# Fitting a minibinder to PTS glucose transporter subunit IIA

How can one small protein suit a surface that mixes greasy side chains with histidines, asparagines and charged groups? Covering hydrocarbon is usually favorable, but polar groups that lose their water need new partners. This is the problem posed by a site on PTS glucose transporter subunit IIA from Schaalia, and the binder facing it is a three-helix design of 68 residues.

Target sequence: MTLTVHAPLTGRLYPLEVVDDPVFAHEIVGPGVAIMPATHERQHVYSPVDGTVAKMMGHAFVVVSRSGVPVLVHMGINTINLDGAGFEAIRREGDSVRAGDPLLHWTPQVALDAGLAVTVPVIILDSKTRSIDVVADYDAQVTNSDAILTVSGG

Starting binder sequence: MNEPFMALSFDEQAKRLVAKIEEMLGRPLDEEQKRALRQFLDAFLAAGGKDLEEMYARAYRLIEKINQ

All structures and outcomes here are computed rather than measured, and real binding may differ. Each variant is made from the best design so far, called the reference, and compared with it. Residues belong to the binder unless identified as the target's.

## The middle of helix 2 and its surroundings

Could A46V give the binder a tighter hold on the target?

Yes, a tighter hold is predicted. A46, on helix 2, only grazes target residues K55, M57, A60, V62 and L72. Valine reaches farther and settles against the target's M57, A60 and L72, although A43 loses its contact with target F24. The added methyl groups probably fill hydrophobic space that alanine leaves open. This variant becomes the reference.

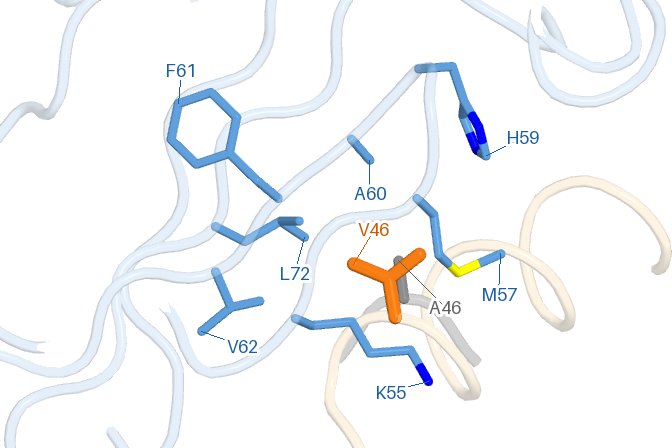
A46V is shown near target M57, A60, V62 and L72, with the old side chain gray, the new one orange and target residues blue. In every panel, a dashed line is a polar contact in that particular model; a bond that most other predictions lack is treated as absent in the text.

Is D42A a good idea or a bad idea for binding?

A bad idea, as predicted binding drops. D42, on helix 2, hydrogen-bonds to target H59 and H74 and rests against target I80. Alanine keeps only the isoleucine contact, and Q39 also parts from target D21. A carboxylate is a natural partner for histidine, and a methyl group cannot accept hydrogen bonds, which likely explains the loss. D42 stays.

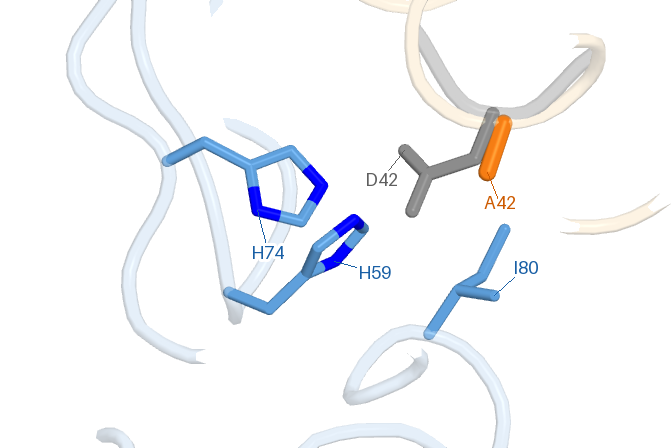
D42A is shown with target H59, H74 and I80.

What would you expect F10R/F40K/A47V/K65N to do to the strength of binding, if anything?

Probably weaken it greatly, according to the prediction. In the reference, F10 meets target I80, F40 covers target V23 and I28, A47 meets target L125, and K65 lies against target H26. The variant cannot be placed reliably on the target, so its contacts are unknown. Putting positive charges where phenylalanines cover hydrocarbon is a plausible cause, but no substitution is tested alone, and none is kept.

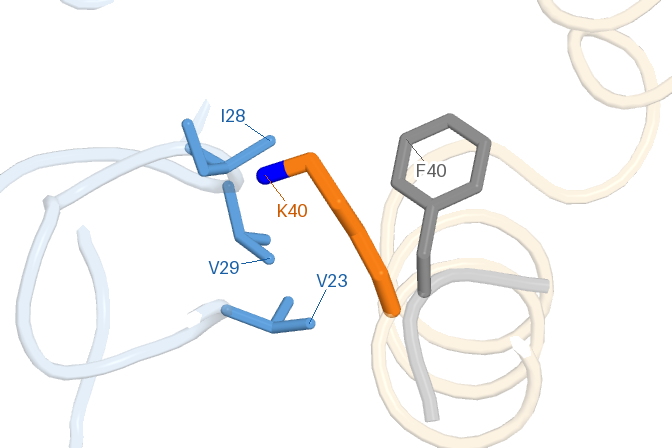
F40K is shown near target V23, I28 and V29, with the variant laid onto the earlier design's pose.

## The flanking helices and the first half of helix 2

A quick check on R58L: gain, loss, or wash?

A computed gain. R58, on helix 3, donates a hydrogen bond to the backbone of target I28, whereas leucine makes nonpolar contact with that same residue. A hydrogen bond must compete with water, so a compact hydrophobic neighbor may suit this isoleucine better than a long, charged one. R58L joins A46V in the reference.

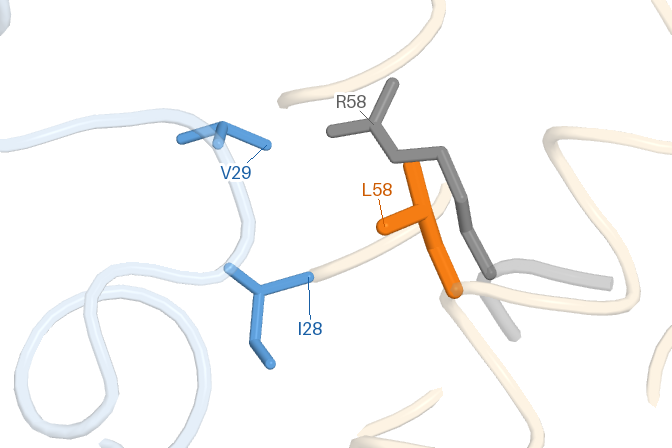
R58L is shown beside target I28 and V29.

Suppose someone says the R16A variant binds better than the reference. Would you agree?

No, the two are predicted to be about equal. Position 16, on helix 1, makes no lasting contact with the target as either arginine or alanine, so the interface has little to gain or lose. The reference keeps R16.

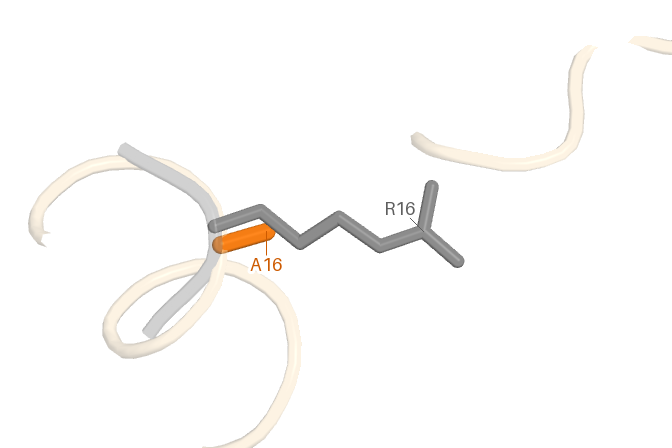
R16A is shown with no target residue close enough to draw.

Could F10W/Q39T/A43I/K65T tighten the binder's hold?

No, the modelled hold is far looser. Some new contacts look attractive: W10 reaches target N81 as well as I80, and I43 adds target V23 to F24 and V29. But Q39's hydrogen bonds to target H74 and the backbone of target N78 give way to threonine's bonds with target D21 and N78, and T65 keeps target H26 while losing I28. Elsewhere, R38 loses its bond to target N81, and F40 leaves target V23 and I28. The larger side chains may displace their neighbors, though no single substitution can be blamed. The variant is dropped.

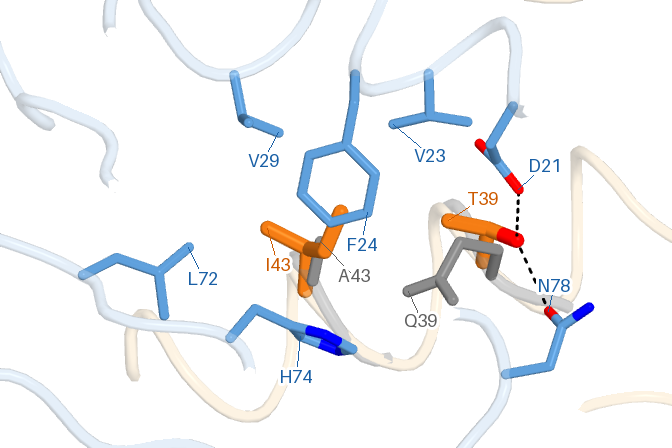
Q39T and A43I are shown among target D21, V23, F24, V29, H74 and N78.

How about R35Q/R38E/Q39Y/F40S: good or bad for binding?

Bad, with a steep fall in predicted binding. Q35 hydrogen-bonds to target N78, which arginine only brushes, but E38 gives up the bond to target N81. Y39 spreads over target D21, P22, V23, I77 and N78 without glutamine's hydrogen bonds. S40 scarcely reaches target V23, where phenylalanine covers both it and target I28.

Helix 3 gains contacts, from L58 to target V29 and from R61 to the backbone of target I28, while D42 fits less closely against target H59 and A47 leaves target L125. Together the changes seem to unseat helix 2, and none is carried forward.

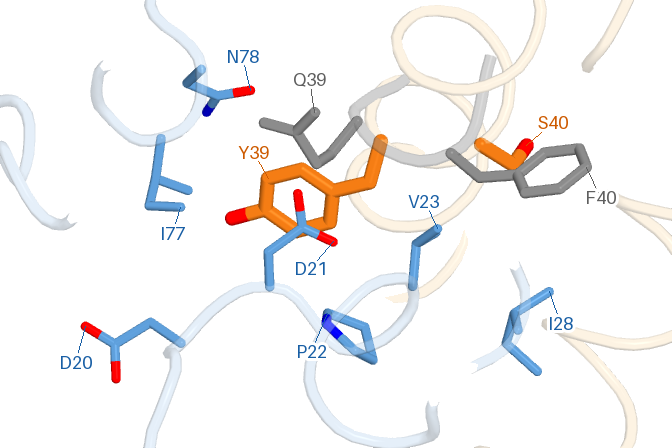
Q39Y and F40S are shown near target D21, P22, V23, I28, I77 and N78.

Is A36L/F44Q/L58M/I66E a gain, a loss, or a wash?

A large predicted loss. L36 presses on target P22, which alanine only skims, and E66 keeps its own contact with that proline while adding a hydrogen bond to target H26. However, M58 almost loses target I28, F40 comes away from target V23, and L62 leaves target P22 and V23. Position 44 has no steady contact in either form, though it could affect the binder's fold. Poorer coverage of this hydrophobic patch probably outweighs the additions. The reference stands.

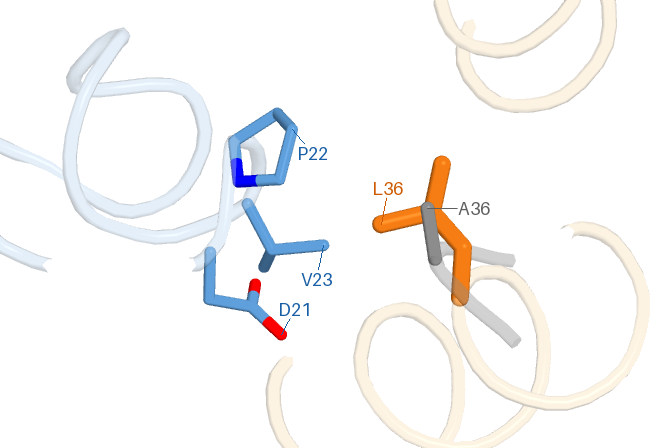
A36L is shown next to target D21, P22 and V23.

Is it fair to say that P4E makes a better binder than the reference?

No, computed binding is about the same. Position 4 lies in a loop near the start of the chain, where neither proline nor glutamate engages the target consistently. The added charge and backbone freedom bring no evident benefit, and P4 remains.

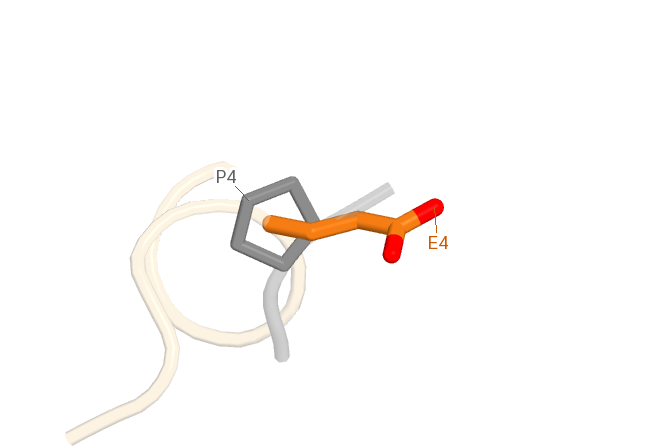
P4E is shown with no target residue within drawing range.

Might K65G give the binder a firmer grip?

No, a looser grip is expected. K65, near the end of helix 3, lies along target H26 and I28, a reminder that lysine offers a stretch of hydrocarbon as well as a charge. Glycine retains only a glancing contact with target H26. The missing side chain is a likely cause, and glycine may also make the helix less stable. K65 is retained.

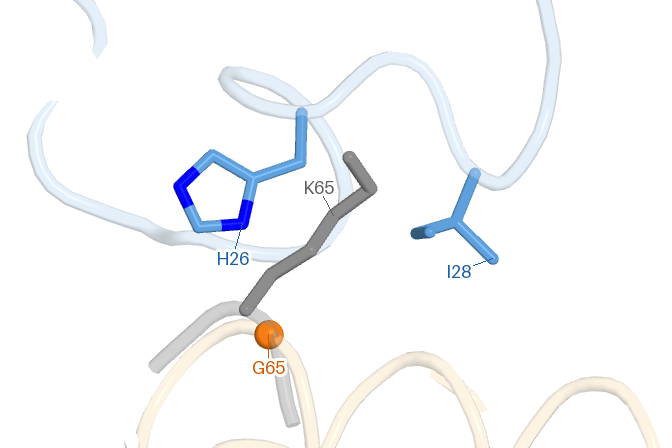
K65G is shown beside target H26 and I28.

## The center of the interface and the outlying loops

Is D42H a good move or a bad one for binding?

A bad one, since predicted binding drops sharply. Aspartate's hydrogen bonds to target H59 and H74 have no counterpart to inspect, because the variant finds no dependable position on the target. Histidine can form hydrogen bonds, but it is bulkier and lacks the negative charge, which suggests that polarity alone is not enough here. The substitution is rejected.

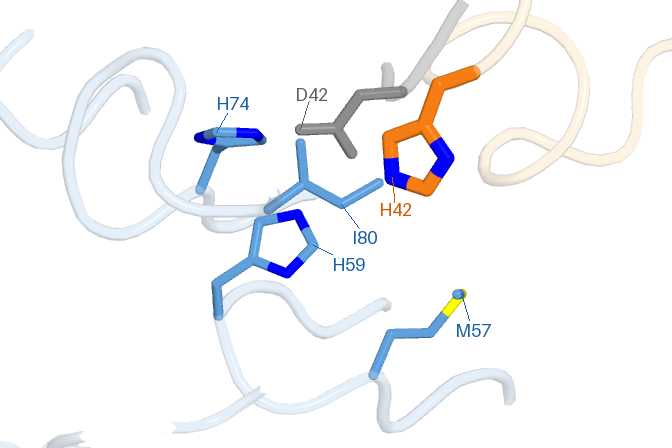
D42H is shown with target M57, H59, H74 and I80.

What, if anything, should D42G do to binding strength?

It is expected to weaken binding greatly. Glycine loses aspartate's bonds to target H59 and H74 and hardly reaches target I80. Nearby, Q39 loses both its contact with target F24 and its hydrogen bond to target H74. Removing the carboxylate while making the helix more flexible may spread the damage to neighboring positions. The reference keeps its aspartate.

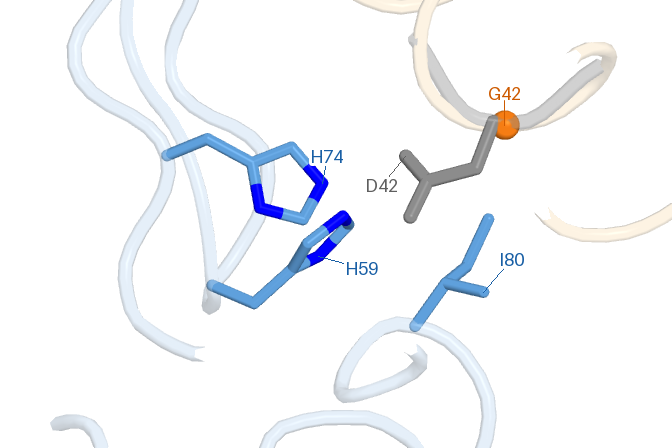
D42G is shown facing target H59, H74 and I80.

Gain, loss, or wash for N2S/A43V/V46A/Y60R?

A wash, by prediction. Returning to A46 trades valine's close fit against target M57, A60 and L72 for faint contacts, and Q39 loses target F24 and its bond to target H74. On the other side, V43 adds target V23 to F24 and V29, L45 meets target M57, and D42 bonds to the backbone of target I80. Positions 2 and 60 stay off the interface. Gains and losses may cancel, but this does not establish that A43V helps alone. The reference is unchanged.

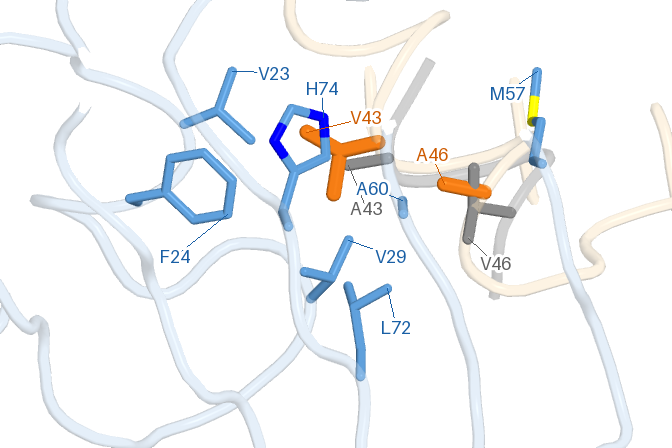
V46A and A43V are shown among target V23, F24, V29, M57, A60 and L72.

Would you agree that the A43E variant binds better than the reference?

No, it is predicted to bind far worse. A43, on helix 2, nestles against target F24 and V29, and with glutamate there no trustworthy arrangement of the complex emerges. A longer, charged side chain would probably have to shed water to sit among these hydrophobic residues, a costly exchange. A43 stays.

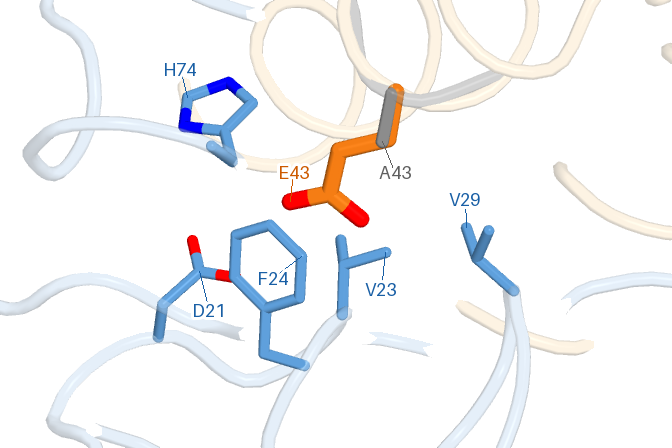
A43E is shown near target D21, V23, F24, V29 and H74.

Could S9T strengthen the hold on the target?

No, the modelled hold stays similar. Threonine preserves serine's hydroxyl and adds a methyl group, but neither residue makes steady contact with the target from this loop. The substitution is not adopted.

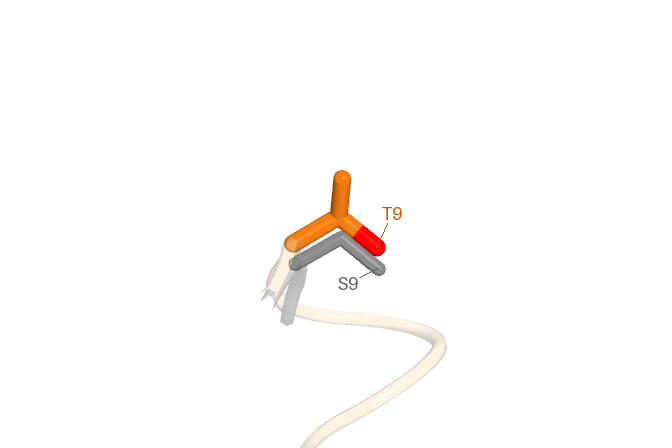
S9T is shown with no target residue near enough to include.

And D42L: good idea or bad idea?

A bad idea, with predicted affinity falling a long way. Leucine branches much as aspartate does, but it cannot hydrogen-bond to target H59 and H74, and the variant's placement is too uncertain to read contacts from. A roughly similar shape apparently cannot stand in for the carboxylate. D42 is kept.

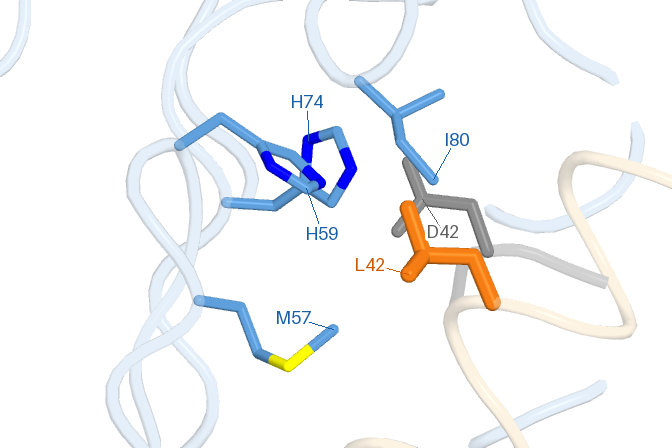
D42L is shown among target M57, H59, H74 and I80.

What effect on binding would you expect from D42Y?

Much weaker binding is predicted. No reliable complex forms in the calculation, so new contacts cannot be described. Tyrosine's hydroxyl sits at the end of a large ring, probably too far out to reproduce aspartate's bonds to target H59 and H74, and it is normally uncharged. The reference stays as it is.

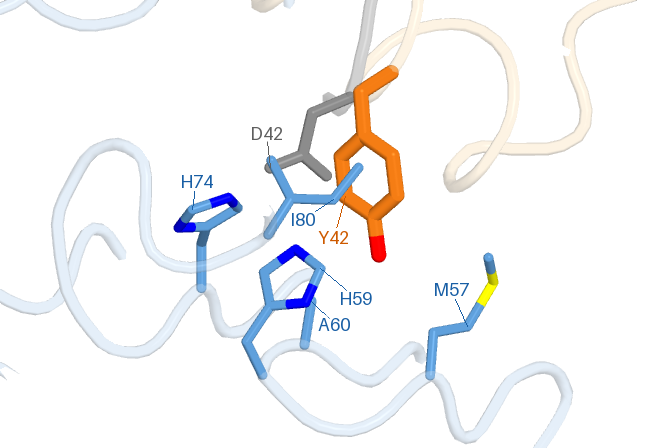
D42Y is shown with target M57, H59, A60, H74 and I80.

## The chain ends and the rim of the interface

Does M1N/A14V/Q33E/Q68A come out as a gain, a loss, or a wash?

A predicted gain. Positions 1 and 68 are the chain ends, 14 is on helix 1 and 33 is on helix 2, and none has steady contact with the target before or after. At the interface, Q39 merely sits less snugly against target N78 while keeping its backbone hydrogen bond. The contacts do not explain the improvement, and no one substitution can take the credit. All four enter the reference.

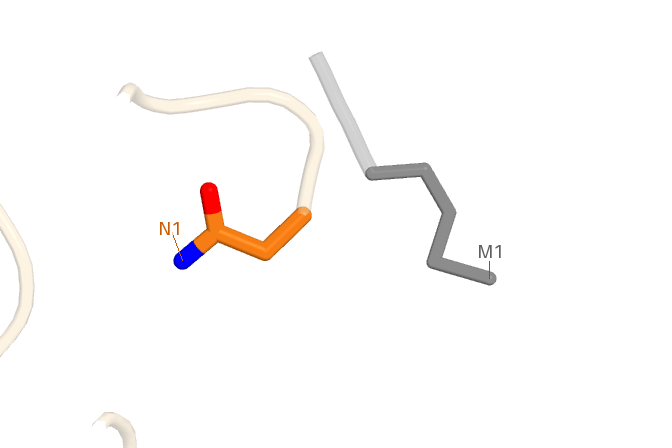
M1N is shown with the old binder laid onto the new pose and no target residue close enough to draw.

Someone claims that A36I improves on the reference. Agree or disagree?

Disagree, since its computed binding is worse. A36, on helix 2, lightly brushes target P22 and V23. Isoleucine makes fuller contact with target P22, and Q39 settles back against target N78. Yet A43 loses target V29, L62 loses target V23, and K65 loses target I28. As may also happen in the variant containing A36L, extra bulk here seems to prop other parts of the binder away from the target. A36 remains.

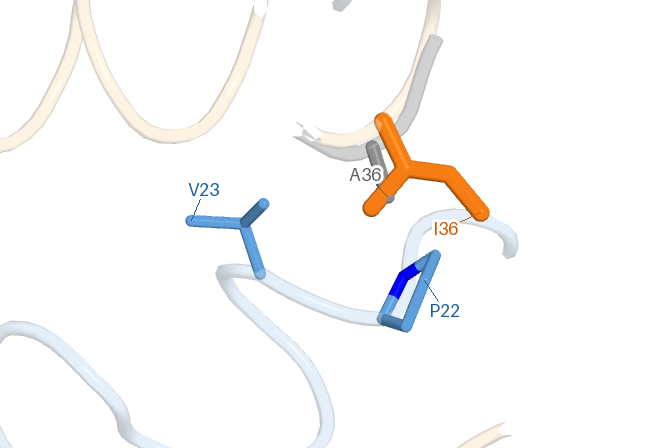
A36I is shown beside target P22 and V23.

## The interface as a whole

The best design overall carries M1N/A14V/Q33E/A46V/R58L/Q68A. It is predicted to bind far better than the starting design, and its interface is modelled with confidence.

Final binder sequence: NNEPFMALSFDEQVKRLVAKIEEMLGRPLDEEEKRALRQFLDAFLVAGGKDLEEMYALAYRLIEKINA

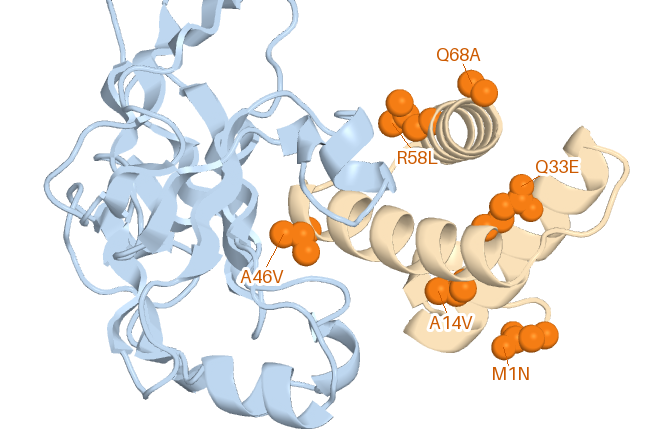
The final complex is shown with the target pale blue, the binder pale orange and the side chains that differ from the start as orange spheres.

So what does this target want from a binder?

The predictions favor a polar anchor with well-fitted hydrophobic contacts around it. The anchor is D42, paired with target H59 and H74; alanine, glycine, histidine, leucine and tyrosine all fare worse there. Q39 supports it by bonding to target H74 and the backbone of target N78, and R38 bonds to target N81, although neither position is tested alone.

Around these, the predictions favor valine at 46 against target M57, A60 and L72, and a small nonpolar residue at 43 against target F24 and V29. F40, L62 and I66 share the target's P22, V23 and I28 patch, with the long side chain of K65 along target H26 and I28. F10 covers target I80, and A47 meets target L125. Leucine is preferred to arginine at 58, though its contact with target I28 is not among the final design's steady ones.

The changes to avoid, on these predictions, are replacing D42, putting glutamate at 43, stripping the side chain from 65 and adding bulk at 36. Polar replacements for F40 are also suspect, though they appear only alongside other substitutions. A new contact is best judged together with the existing contacts it displaces.